# Fitting a helical minibinder to a GRAM domain-containing protein

How can a helix grip a surface made largely of strands, where hydrophobic side chains lie among charged ones? It must cover the greasy parts without leaving buried polar groups unpartnered. That is the problem posed by this site on a GRAM domain-containing protein from Gammaproteobacteria.

Target: MESQTIKSTVAAVQNGVARADGKLSLTVSDLSFVPYNTQLGLGPYSIPRGEITKVEKCLGKGGGIMPVTRDALRITLDGGKQFEFILANPEDWLALLTA

Starting binder: SRRRFRRTPRRLLRIVREFKGEGQLKVEFVVDLREMSPREAAEMARDFIELKRPDYEFAKRYGYRRYVRLMDEFIEALREMIEALEEMIRQ

Predicted structure:
């Protein structure tokens, strides 16, 4: 049985100064990120929603020379692992993920 | 027409721009109309323009001409896609 997508959007995942554009999708059970360019080594990621312990706003990073210019969300899992996603509409996603 | 006759219509919309051989100067956007409505796809395309806007404006201000040219072409293609998607919504 395939889970229904509640919402999806474009996003950039960040890890330090590295970024990859892709699609962020939410279902009842998972938050998933699929990069457009698989050669960047960032993703895909599948995050079980039940493992998420915190969602908070953080700064989007500029990828080295470019400035920090947009809000991102930091998602913390059990055990402390974190993912950061730059979004055009971070408040909408914050509300969905903490509801 | 029969399903076999029309099994080739493209529902995957993809925009890619890059300089040859330089993967770090590649931008890509993909939507699949089998997975989302034209309205959702248009909104996602508009969100992508906004997601890239800070980098684009920085590049314009500080003269990163190759990146700016690549982004000009990419944004124009996204806007054309948005218009086509919005026309589908009106039908």
């Amino acid at each position: 049985m395939e889970s229904q997508t509640i919402k999806s959007t474009v996003a950039a995942v960040q890890n330090g100064v590295a970024r990859a554009d892709g699609k962020l999708s939410l279902t009842v059970s998972d938050l998933s990120f699929v990069p457009y360019n698989t050669q960047l080594g960032l993703g895909p990621y599948s995050i079980p929603r039940g493992e998420i312990t915190k969602v908070e706003k953080c700064l989007g990073k500029g990828g080295g020379i470019m400035p920090v210019t947009r809000d991102a969300l930091r998602i913390t899992l059990d055990g402390g692992k974190q993912f950061e996603f730059i979004l055009a509409n971070p408040e909408d996603w914050l509300a969905l993920l903490t509801a | 027409s029969r399903r076999r006759f029309r099994r080739t219509p493209r529902r995957l919309l993809r925009i890619v721009r890059e300089f040859k051989g330089e993967g770090q100067l590649k931008v890509e956007f993909v939507v699949d109309l089998r997975e989302m409505s034209p309205r959702e796809a248009a909104e996602m395309a508009r969100d992508f323009i906004e997601l890239k806007r800070p980098d684009y404006e920085f590049a314009k201000r500080y003269g990163y001409r190759r990146y700016v040219r690549l982004m000009d072409e990419f944004i124009e293609a996204l806007r054309e896609m948005i218009e086509a998607l919005e026309e589908m919504i009106r039908q």

Every structure, and every verdict on binding, is computed rather than measured. Each round mutates the working design, the best binder so far.

## Round 1

Problem: With methionine in place of Lys26, glutamate in place of Asp55 and lysine in place of Ile75, is the binder weaker?

Solution: No, it is predicted to be stronger, and becomes the working design. On helix 3, position 55 trades a salt bridge with the target's Arg19 for contact with its Met66. Met26 and Lys75 make no steady contact. The binder also shifts, so no single mutation earns the credit.

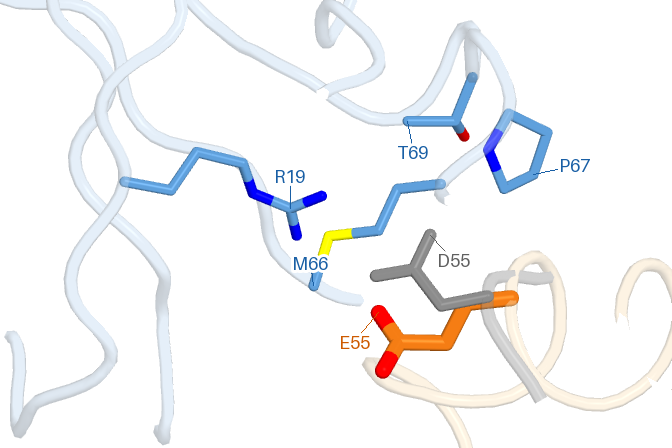
Glutamate (orange) in place of Asp55 (gray), near the target's Arg19 and Met66 (blue). These views use one predicted model apiece and draw its polar contacts as dashes; the discussion ignores those that don't recur across predictions.

## Round 2

Problem: Should we expect improvement from glutamate in place of Val31, alanine in place of Met44 and phenylalanine in place of Glu55?

Solution: No, expect a large decline, with no reliable pose. Met44, on helix 3, covers the target's Ser8, Thr9, Val10 and Lys23. Alanine probably cannot span that patch, though the other mutations may contribute.

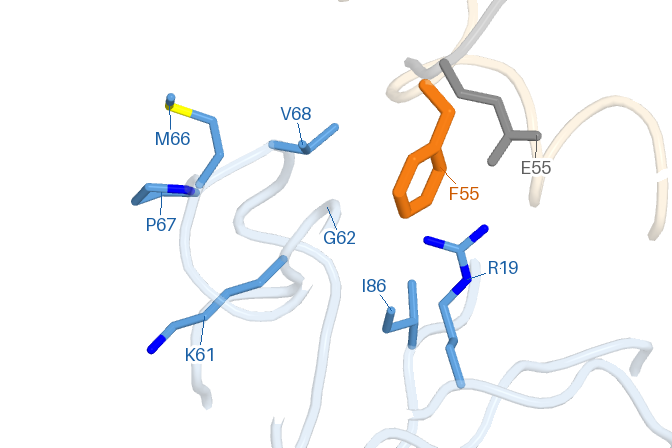
Phenylalanine in place of Glu55, with the target's Arg19, Lys61 and Met66.

## Round 3

Problem: Where does the binder land with glutamate in place of Asp32 and phenylalanine in place of Tyr64?

Solution: Below the working design, by prediction. Glu32, on helix 2, hydrogen-bonds to the target's Tyr36, and loop position 64 still touches the target's Ile65. The binder's Glu28 loses its hydrogen bond to the target's Asn37, but these contacts offer no clear explanation.

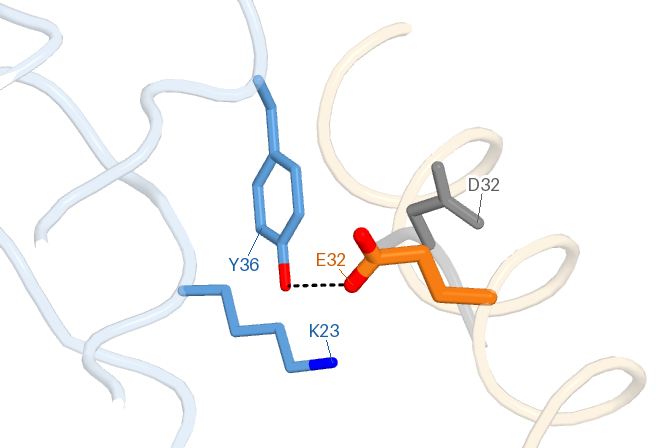
Glutamate in place of Asp32, beside the target's Lys23 and Tyr36.

## Round 4

Problem: How does binding compare with methionine in place of Asp47, tyrosine in place of Lys52 and tyrosine in place of Glu55?

Solution: It is predicted to be far weaker, and the pose is uncertain. Helix 3 gives up Asp47's hydrogen bond to the target's Thr9 and Lys52's salt bridge to its Asp21. Losing both polar anchors plausibly unseats it.

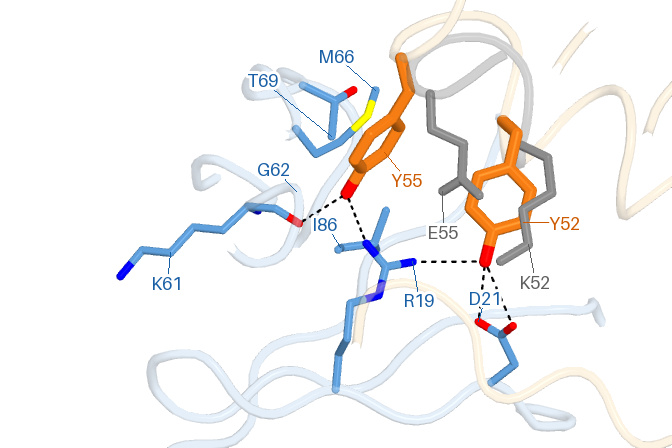
Tyrosines in place of Glu55 and Lys52, near the target's Arg19, Asp21 and Met66.

## Round 5

Problem: Do tyrosine in place of Pro9 and glutamate in place of Gln24 improve or spoil binding?

Solution: They are predicted to improve it, and both are kept. Neither position steadily touches the target, before or after. The effect may be indirect: the binder's Phe29 now meets the target's Val10 and Tyr36, although other contacts lapse.

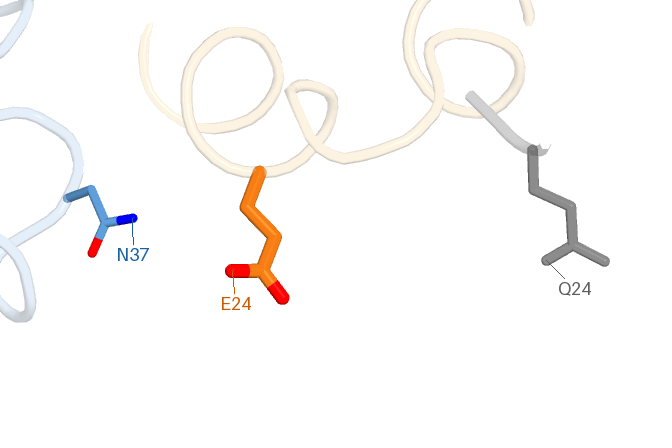
Glutamate in place of Gln24 near the target's Asn37, with the old binder laid onto the new pose.

## Round 6

Problem: What follows from isoleucine in place of Phe29, isoleucine in place of Met36 and tyrosine in place of Glu55?

Solution: A large reduction in predicted binding, in a different pose. Ile29 keeps the target's Tyr36 but misses its Val10, and the binder's Ile36, in a loop, lets go of the target's Lys23. Tyr55 reaches the target's Lys61, Val68, Thr69 and Ile86, but any benefit is apparently outweighed.

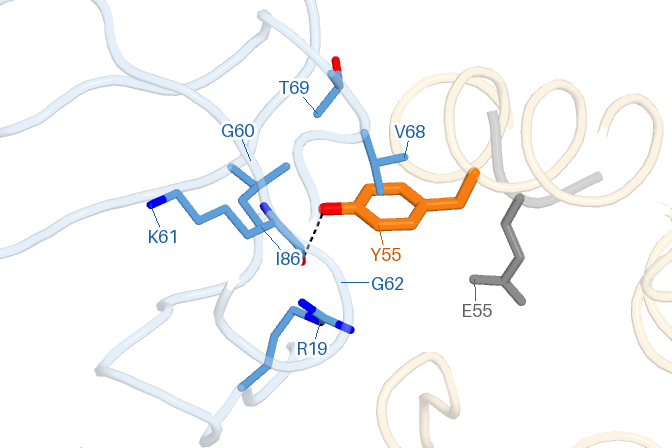
Tyrosine in place of Glu55, among the target's Lys61, Val68, Thr69 and Ile86.

## Round 7

Problem: Is the binder weaker with lysine in place of Asp32, histidine in place of Met36 and valine in place of Met44?

Solution: Yes, far weaker in the prediction, with no dependable pose. All three original residues contact the target's Lys23. Lysine turns Asp32's salt bridge into a likely repulsion, and valine lacks methionine's reach.

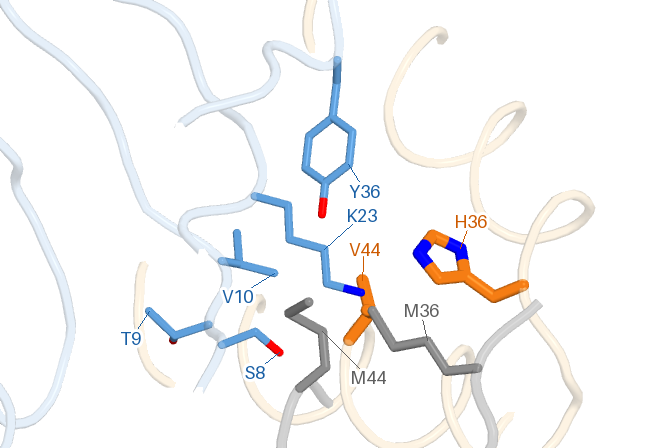
Valine in place of Met44 and histidine in place of Met36, near the target's Val10 and Lys23.

## Round 8

Problem: Should valine in place of Phe29 and glutamine in place of Pro54 help?

Solution: No, a steep decline is expected, and the binder cannot be placed reliably. Phe29 bridges the target's Val10 and Tyr36, while Pro54 rests on its Met66 and Pro67. A smaller side chain at 29 and a polar one at 54 probably erode this hydrophobic contact.

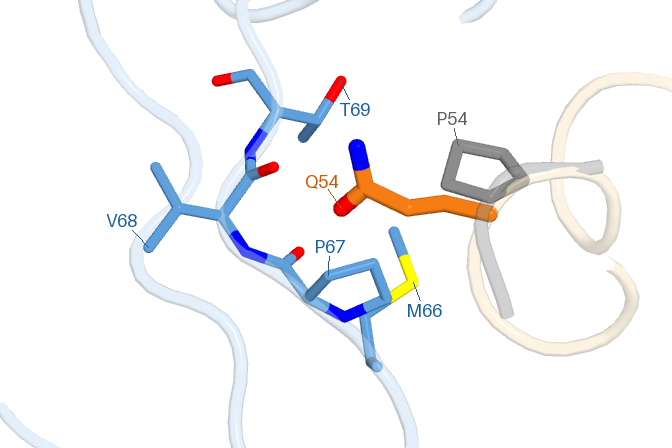
Glutamine in place of Pro54 near the target's Met66 and Pro67, with the variant laid onto the earlier pose.

## Round 9

Problem: Where do glycine in place of Val16, proline in place of Lys20 and glutamate in place of Leu25 put the binder?

Solution: Above the working design in predicted binding, so all three carry forward. Positions 16 and 20 make no steady contact. Leu25, on helix 2, touches only the target's Asn37; glutamate adds its Asp21, Tyr36 and Leu40 and hydrogen-bonds to Asp21's backbone. That fit may outweigh bringing two acids together. The binder's Glu55 also gains a salt bridge with the target's Arg19.

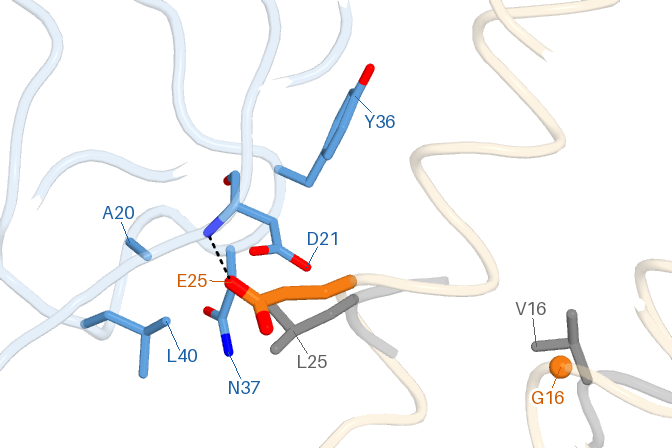
Glutamate in place of Leu25 and glycine in place of Val16, with the target's Asp21, Tyr36, Asn37 and Leu40.

## Round 10

Problem: How does the binder fare with tyrosine in place of Glu55 and serine in place of Ala59?

Solution: It is modelled to bind more tightly, and becomes the working design. Tyr55 forfeits the salt bridge but lies against the target's Arg19, Lys61, Val68, Thr69 and Ile86, hydrogen-bonding to Lys61's backbone. A ring tipped with a hydroxyl suits such mixed surroundings. Ser59 makes no steady contact, so tyrosine is the likelier cause. Its poor showing in rounds 4 and 6 may reflect the accompanying mutations or the earlier background.

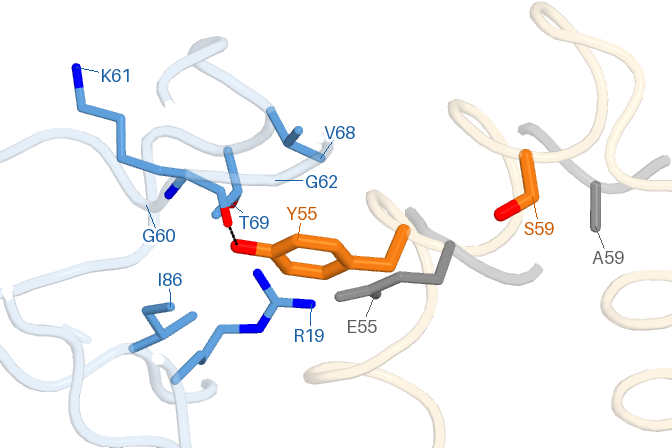
Tyrosine in place of Glu55 and serine in place of Ala59, with the target's Arg19, Lys61, Val68 and Ile86.

## Round 11

Problem: Do glutamine in place of Glu24 and histidine in place of Lys52 help or harm binding?

Solution: They are predicted to harm it greatly. Gln24 adds a hydrogen bond to the backbone of the target's Tyr36, but His52 offers the target's Asp21 only a hydrogen bond where lysine forms a salt bridge. Histidine is mostly uncharged, so the lost attraction is a plausible cause.

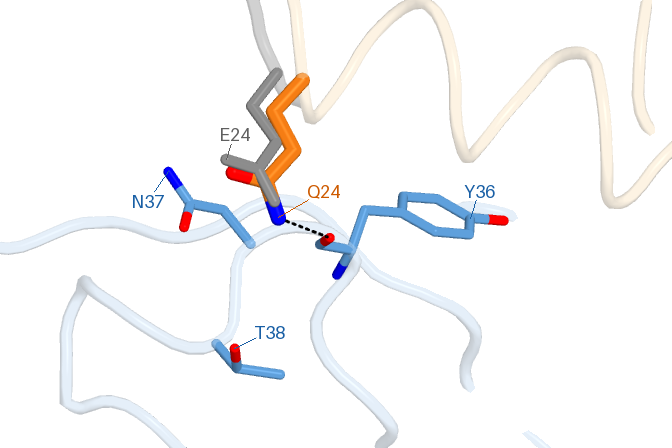
Glutamine in place of Glu24, beside the target's Tyr36 and Asn37.

## Round 12

Problem: What comes of phenylalanine in place of Met44 and tyrosine in place of Glu50?

Solution: A large drop in computed binding. Phe44 keeps methionine's partners and adds the target's Lys23, while Tyr50, also on helix 3, meets its Asp71 and Ala88. Yet the binder's Tyr55 loses the target's Thr69 and Ile86. The added bulk may lever the helix out of position.

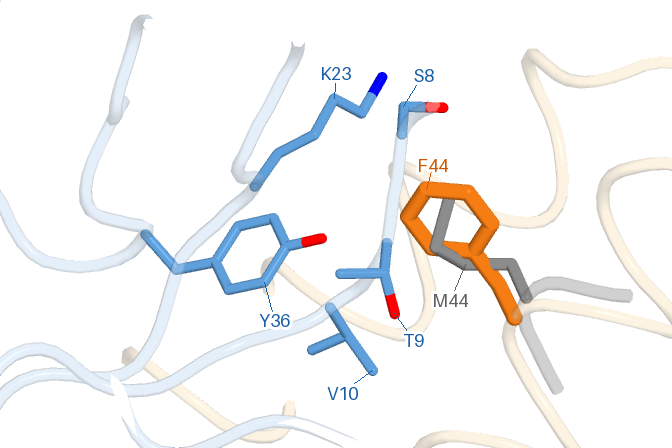
Phenylalanine in place of Met44, over the target's Ser8, Thr9, Val10 and Lys23.

## Round 13

Problem: Is binding weaker with phenylalanine in place of Glu24, phenylalanine in place of Leu51 and asparagine in place of Tyr55?

Solution: Yes, it is predicted to weaken. Phe24 still touches the target's Asn37. Phe51 retains leucine's partners, the target's Val10, Ala11, Ile86 and Leu87, and adds its Ala12 and Ala88. Asn55, however, only grazes the target's Arg19, so losing tyrosine's broad contact is the likeliest cost.

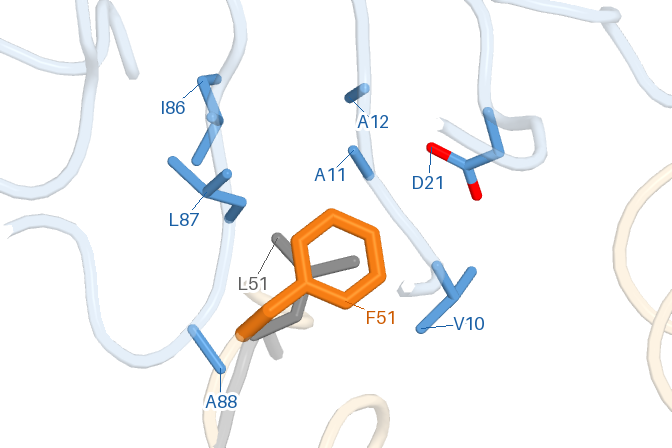
Phenylalanine in place of Leu51, against the target's Val10, Ala11, Ile86 and Leu87.

## Round 14

Problem: Should we expect a gain from aspartate in place of Glu25 and phenylalanine in place of Lys52?

Solution: No, expect a large loss. The shorter Asp25 loses the backbone hydrogen bond to the target's Asp21 yet stays near its negative charge, and Phe52 cannot form a salt bridge. The likely result is repulsion without compensation.

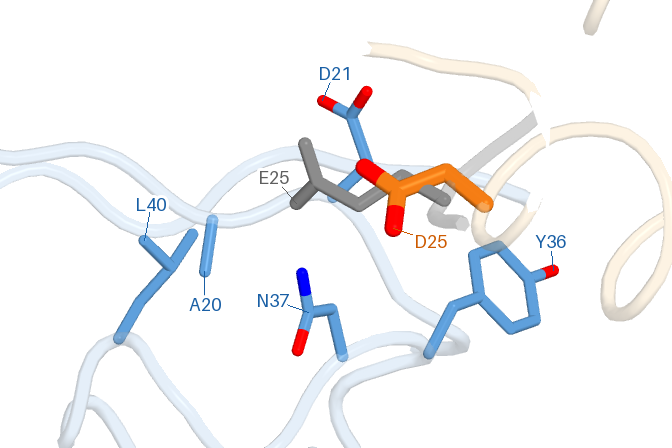
Aspartate in place of Glu25, near the target's Asp21 and Tyr36.

## Round 15

Problem: Where does the binder stand with valine in place of Leu51 and phenylalanine in place of Pro54?

Solution: Far below the working design, as predicted binding goes. Val51 no longer reaches the target's Val10, Ala11 or Ile86. Phe54 picks up Ile86, but the neighbouring Tyr55 loses the target's Lys61 and Thr69. The pair seems to underfill one spot and crowd another.

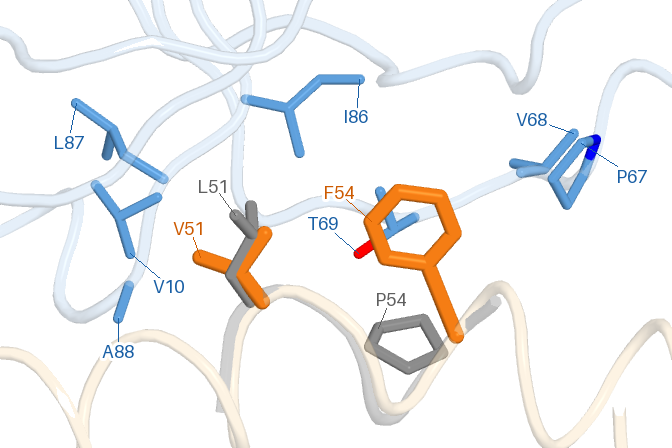
Valine in place of Leu51 and phenylalanine in place of Pro54, with the target's Val10, Thr69 and Ile86.

## Round 16

Problem: How does binding compare with tyrosine in place of Glu25, alanine in place of Leu51 and tyrosine in place of Phe58?

Solution: It is modelled as much weaker, with no trustworthy pose. Alanine probably leaves Leu51's hydrophobic patch uncovered. Glu25's hydrogen-bonding carboxylate is also gone, and position 58 gains a hydroxyl where phenylalanine meets the target's Gly63, Met66 and Val68. These effects cannot be separated.

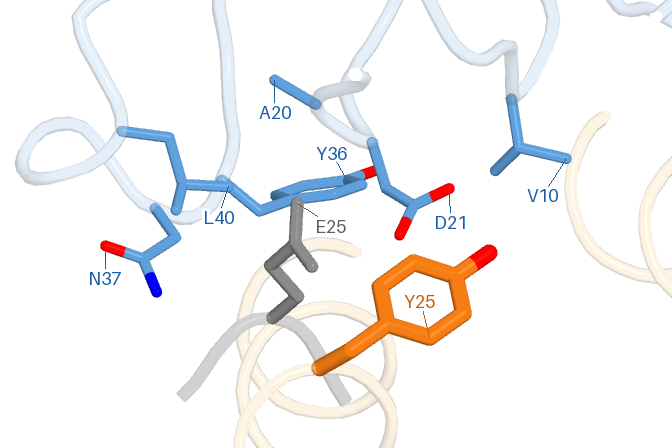
Tyrosine in place of Glu25, near the target's Asp21, Tyr36 and Asn37.

## What this target wants

The best design comes from round 10 and combines rounds 1, 5, 9 and 10. It is predicted to bind far better than the start, with a confidently modelled interface.

Final binder: SRRRFRRTYRRLLRIGREFPGEGEEMVEFVVDLREMSPREAAEMARDFIELKRPYYEFSKRYGYRRYVRLMDEFKEALREMIEALEEMIRQ

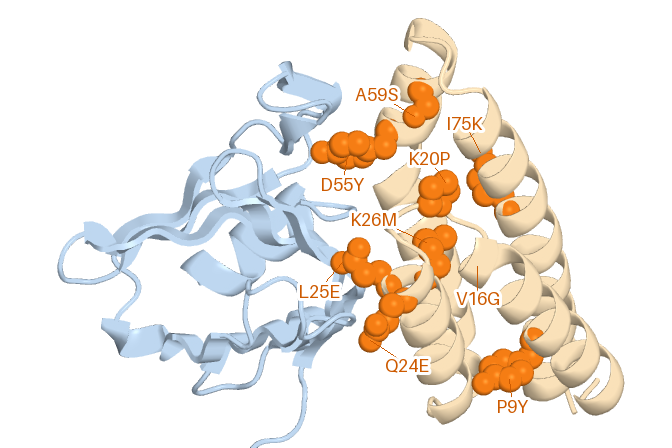
The final complex, with the target pale blue, the binder pale orange and side chains that differ from the start as orange spheres.

Since mutations always come in groups, preferences at single positions are inferences. The predictions favor a hydrophobic centre, with the binder's Phe29, Met44, Phe48 and Leu51 around the target's Val10. Beside it, they favor tyrosine at 55, reaching the target's Ile86 and Lys61 backbone, flanked by compact Pro54 and aromatic Phe58.

Around that centre they favor matched polar partners: the binder's Lys52 for the target's Asp21, Glu25 for that same residue's backbone, Asp32 for the target's Lys23 and Tyr36, and Asp47 for its Thr9.

They disfavor smaller side chains at binder positions 29, 44 and 51, loss of the positive charge at 52, a shorter acid at 25, and extra bulk along helix 3 that disturbs Tyr55.